The surface we are looking at is a mostly nonpolar patch, where strands offer both side chains and backbone groups, flanked by helices and a little acidic character. It belongs to a bacterial GIY-YIG domain-containing protein, and a 71-residue helical minibinder covers it. Every structure and binding effect here is computed, and none is measured.

Here is the target: MWYVYLLRCADATLYCGVTTDMERRLREHNAGSRGAKYTRARRPVELVCCVAQPDASSACRLEREVKQRPRAEKAAFLLARAERPPEEE

And here is the starting binder: QVSKAFRKQGLKSLKGAQEILKELKKNDPALYQEYATAVETTKRSLENENSERAVIKAISLPSVIQAAANQ

The binder's third helix makes most of the contacts. Its E52 lies against target Y3, near the like charge of target D21, while its I56, I59, S60, S63 and V64 cover target Y3, M22, L79 and the strand from L47 to C50. Near the binder's N terminus, S3 and F6 meet target E23. We compare each variant with the best design so far, the incumbent.

We begin with S63A, in the third helix. The serine rests on target V48 and hydrogen bonds to its backbone. Predicted affinity rises, and the mutation is kept. Alanine only brushes target V48, C49 and L79, but binder A67 now settles against target A76. Perhaps the hydrogen bond does not repay the cost of taking a hydroxyl out of water, and alanine also suits a helix better.

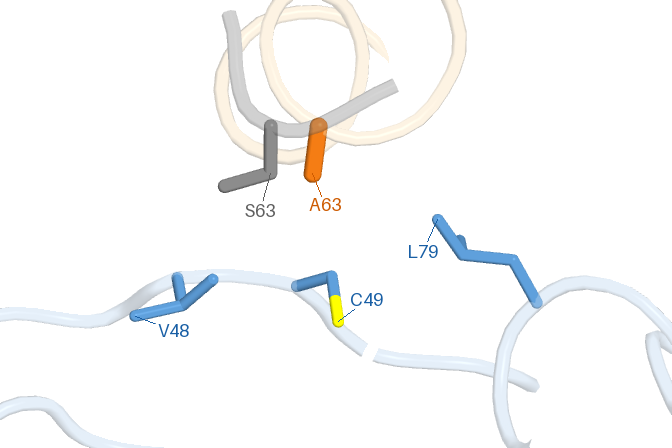
S63A beside target V48, C49 and L79, with the old side chain gray, the new one orange and target residues blue. Here and below, any dashes link polar atoms that lie close in one sampled model; the text goes by what most predictions agree on, which may be fewer bonds.

Next door, V64K puts lysine in place of a valine that sits against target L79. This is a far poorer predicted binder, and valine stays. The variant cannot be placed reliably on the target, so we have no new contacts to inspect. The likely trouble is a charge pressed against a leucine, which cannot compensate it for lost water.

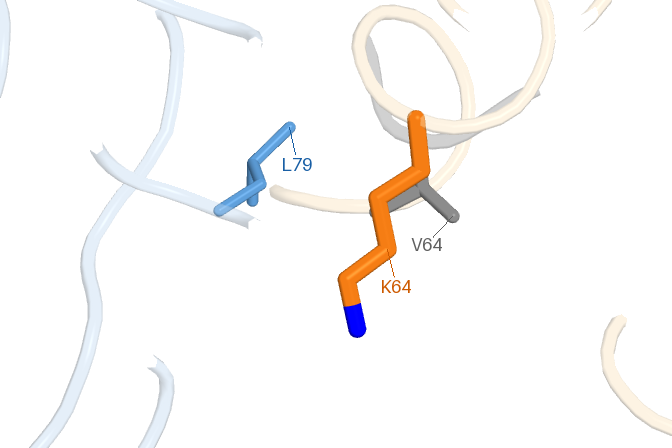
V64K near target L79, with the variant laid onto the incumbent's pose.

Now take S60N. This serine, in the same helix, touches target C49 and hydrogen bonds to the backbone of C50. Predicted affinity rises sharply, giving us a new incumbent. Asparagine preserves both interactions and also reaches target L79. Binder E52 loses a hydrogen bond to the backbone of target M22, and binder I56 loses its packing on that methionine. Apparently, bridging the strand and the neighbouring target helix is worth more than those losses.

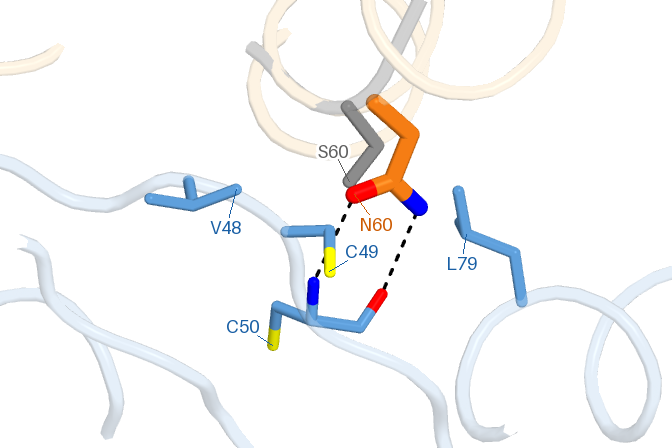
S60N with target V48, C49, C50 and L79.

Farther along the helix, A67V enlarges the alanine that rests on target A76. Predicted affinity is essentially unchanged, so the incumbent keeps alanine. Valine meets the same target residue, and its two extra methyl groups seem to add nothing useful in this setting.

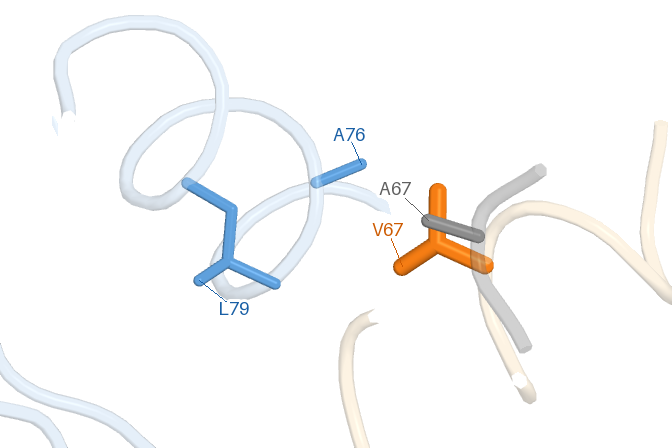
A67V with target A76 and L79.

The next variant pairs Q9I with P62R. The glutamine, in the first helix, grazes target L26, while the proline, in the third, has no lasting contact with the target. The result is a better predicted binder, and both mutations go forward. Isoleucine still only grazes L26 and arginine finds no steady partner, so the contacts do not explain the gain. Removing a proline may steady the helix, but we cannot credit either mutation alone.

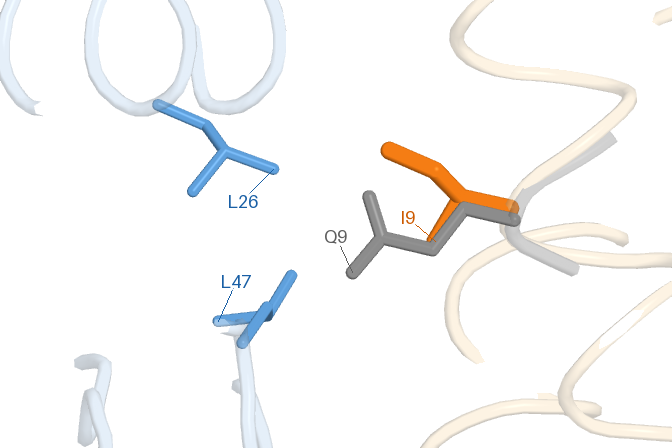
Q9I with target L26 and L47.

Consider N60T together with R62Y. The asparagine touches target C49 and L79 and bonds to the C50 backbone, whereas the arginine has no regular target partner. Predicted affinity falls steeply, and neither mutation is kept. Threonine retains the hydrogen bond but loses both packing contacts, and tyrosine stays unengaged. A shorter, branched side chain at position 60 plausibly fails to span the gap, though the tyrosine may share the blame.

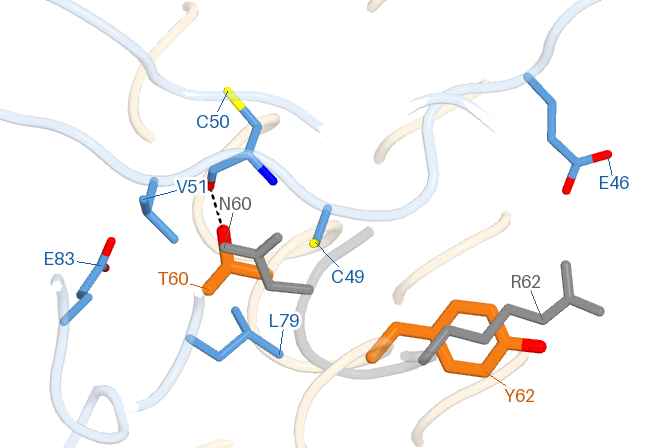
N60T and R62Y with target residues including C49, C50 and L79.

With A63I, we replace the alanine that lightly touches target V48, C49 and L79. Predicted affinity holds about level, and alanine remains. Isoleucine makes fuller contact with V48 and L79, but binder V64 loses its own hold on L79. It looks as though one nonpolar contact is traded for another.

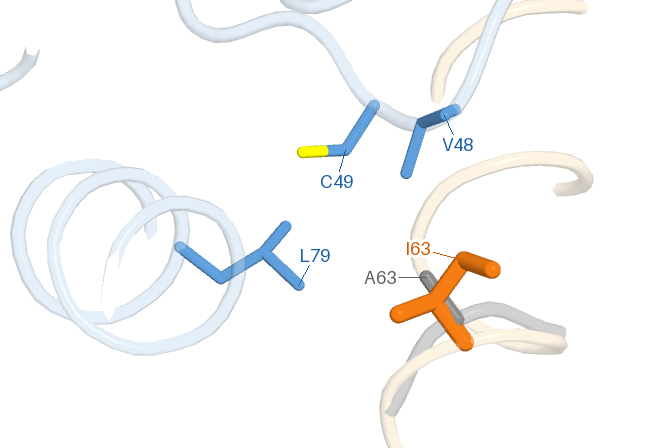
A63I with target V48, C49 and L79.

Now combine F6K with A63F. In the incumbent, the first-helix phenylalanine lies against target E23 and L26, and the alanine skims V48, C49 and L79. This variant is a much poorer predicted binder and is set aside. No trustworthy bound arrangement emerges. Losing a ring at position 6, crowding the interface with one at position 63, or both could be responsible.

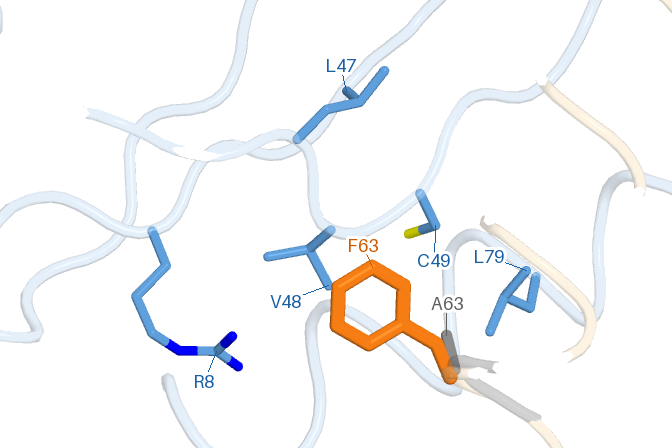
A63F near target R8, L47, V48, C49 and L79, with the variant laid onto the incumbent's pose.

K8Q removes a positive charge from the first helix, where the lysine has no persistent target contact. Predicted affinity hardly moves, and the incumbent stands. Glutamine finds no partner either, which suggests that this charge matters little to the interface.

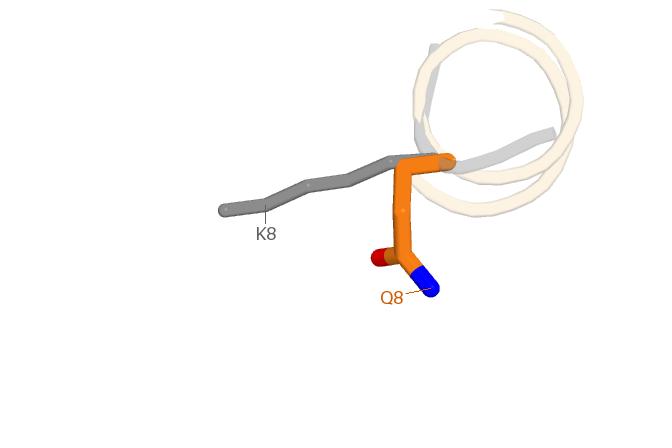
K8Q, with no target residue close enough to be drawn.

We return to A67V, now in a binder carrying I9 and R62, where the alanine has no steady contact with the target. Predicted affinity rises, and valine joins the incumbent. It lightly touches target A76 and L79, and binder A63 now packs against L79. Earlier, alanine already reached A76 and valine brought no benefit. Here there may be a small gap for it to fill, so a mutation's value can depend on the rest of the sequence.

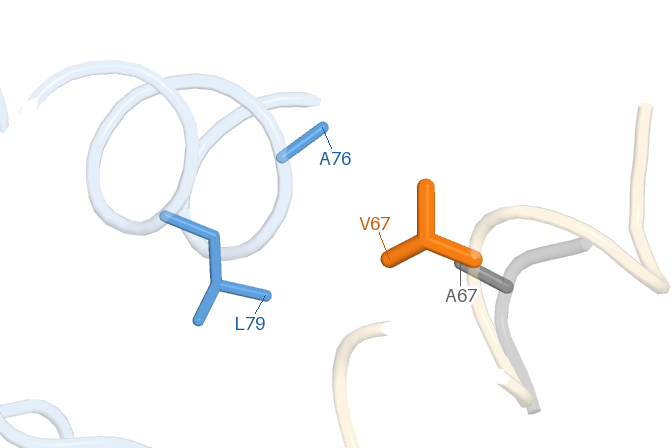
A67V in the binder carrying I9 and R62, with target A76 and L79.

Toward the other end of the third helix, I56N replaces an isoleucine lying against target Y3 and C50. We get a poorer predicted binder, so isoleucine stays. Asparagine keeps the C50 contact but loses Y3. A polar amide is probably a weak substitute for hydrocarbon against that aromatic ring.

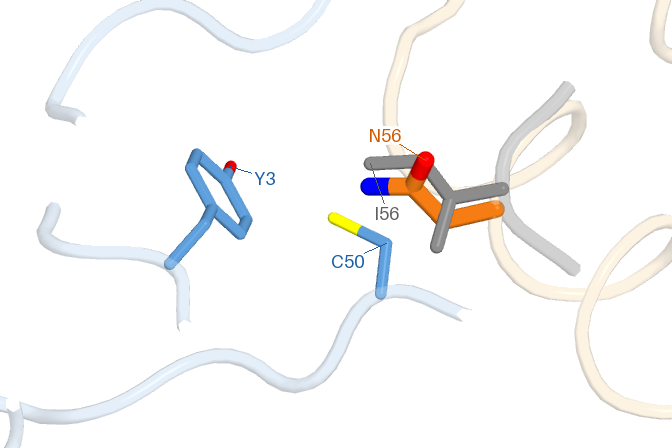
I56N with target Y3 and C50.

V64L adds one carbon to the side chain that leans on target L79. The two designs are comparable in predicted affinity, and we keep valine. Leucine makes the same contact. Set beside the lysine result, this suggests that nonpolar character matters more here than exact shape.

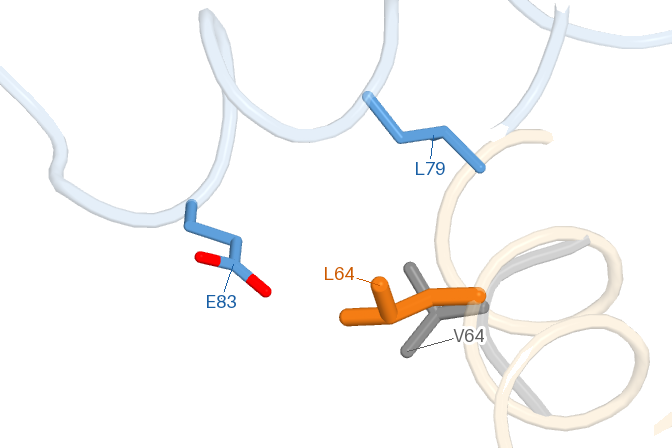
V64L with target L79 and E83.

What about F6K by itself? In the current incumbent, the phenylalanine rests against target E23. Predicted affinity falls a long way, and the mutation is dropped. Lysine scarcely reaches E23 despite its opposite charge, and the binder shifts on the target. Binder A5 now meets E23 and binder A63 meets V48, while binder E52 moves clear of target D21. But the backbone of binder S3 loses its hydrogen bond to E23. The ring seems to seat this end of the binder in a way that a flexible, charged chain cannot.

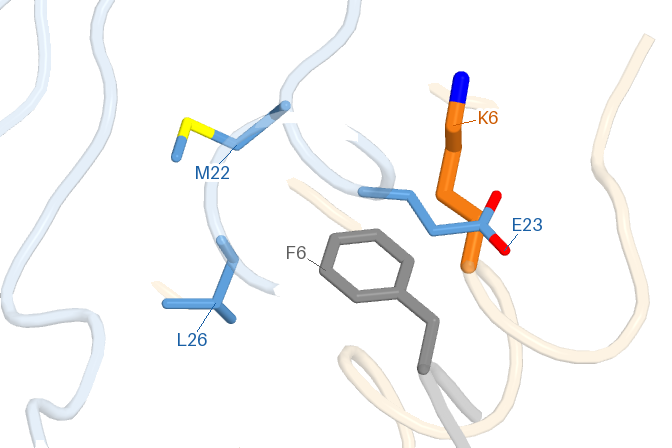
F6K with target M22, E23 and L26.

I56W brings an aromatic side chain to the spot where isoleucine contacts target Y3 and C50. The variant is a far poorer predicted binder, and the incumbent is unchanged. Tryptophan touches both residues, yet binder E52 no longer packs against Y3. Its bulk may disturb the neighbouring fit. Together with the asparagine result, this points to a need for both nonpolar character and moderate size.

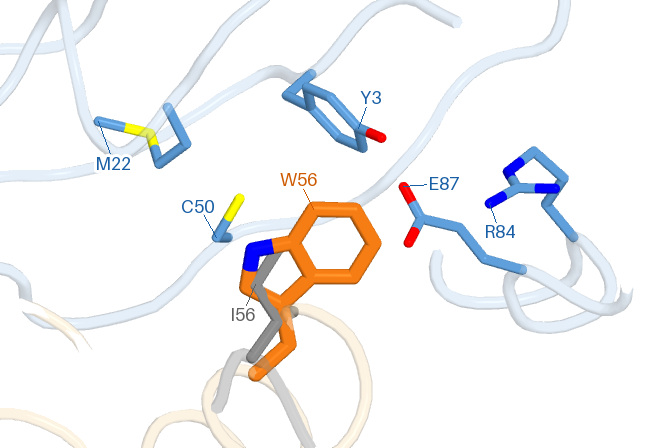
I56W with target Y3, M22, C50, R84 and E87.

Over in the second helix, A36R changes an alanine that makes no sustained contact with the target. There is no appreciable change in predicted affinity, so alanine is retained. Arginine does not engage the target either, and presumably its charge can stay in water.

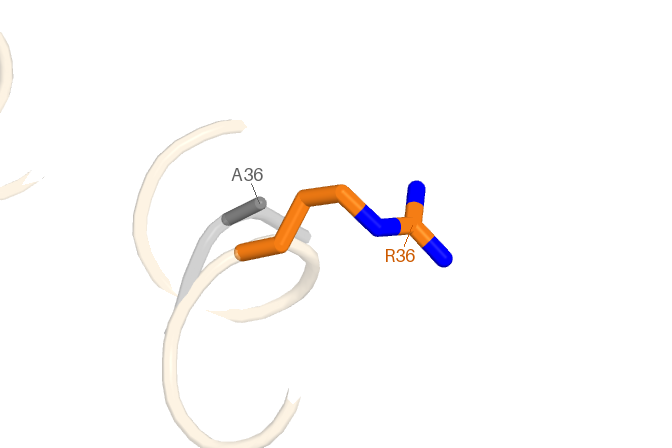
A36R, with no target residue near enough to show.

Another variant joins V2R to F6Y. The valine, in the binder's N-terminal loop, just brushes target E23, and the phenylalanine lies against that same glutamate. Predicted affinity falls, and we keep neither. Both new side chains pack against E23, while binder E52 loses a hydrogen bond to target Y3. That loss may reflect a subtle change in seating, but we cannot say which mutation causes it.

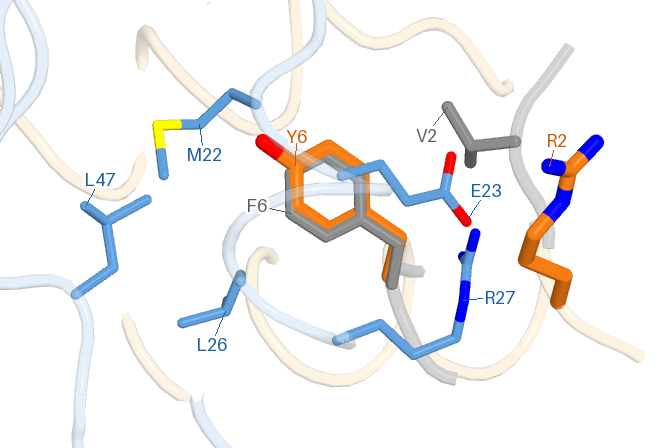
V2R and F6Y with target M22, E23, L26, R27 and L47.

L11E places an acid in the first helix, replacing a leucine with no stable target contact. Predicted affinity stays about where it is, and leucine remains. Glutamate also makes no lasting contact, consistent with a position outside the interface.

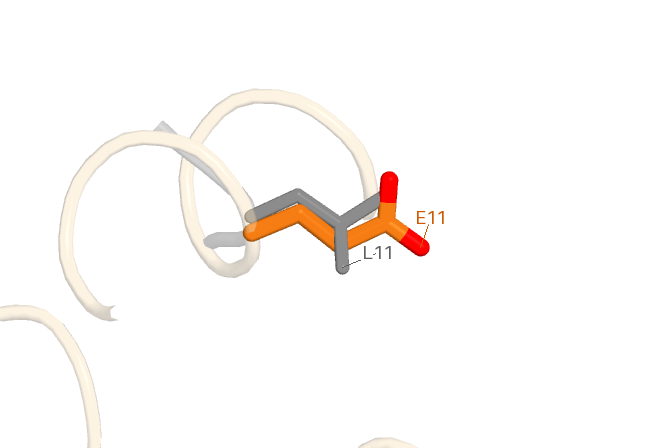
L11E, with no target residue within drawing range.

The best design overall carries Q9I, S60N, P62R, S63A and A67V. It is a far better predicted binder than the starting design, and its interface is modelled with confidence.

Its sequence is: QVSKAFRKIGLKSLKGAQEILKELKKNDPALYQEYATAVETTKRSLENENSERAVIKAINLRAVIQVAANQ

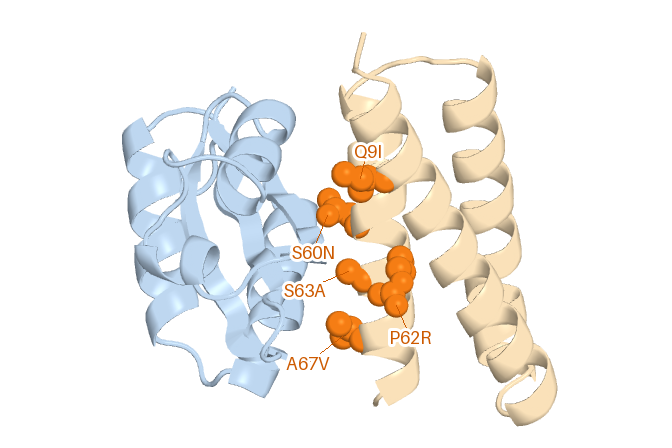
The whole final complex, with the target pale blue, the binder pale orange and side chains that differ from the start as orange spheres.

So what does this target want? The predictions favor a helix laid along its L47 to C50 strand, presenting mostly small or medium nonpolar side chains. That means binder I56 against target Y3 and C50, alanine or isoleucine at binder position 63, and valine or leucine at 64 against target L79. Valine at 67 can help, depending on context. At binder position 60 they favor asparagine, which bonds to the target's C50 backbone while touching C49 and L79. In the first helix they favor phenylalanine at position 6, against target E23. Binder S3, E52 and I59 also contact target E23, Y3 and L47 respectively, though no variant tests them, and binder I9 and R62 are supported only as a pair.

The predictions argue against lysine at binder positions 6 and 64, and against either a small polar residue or a bulky ring at 56. Above all, they favor a close fit over simply adding size or an opposite charge.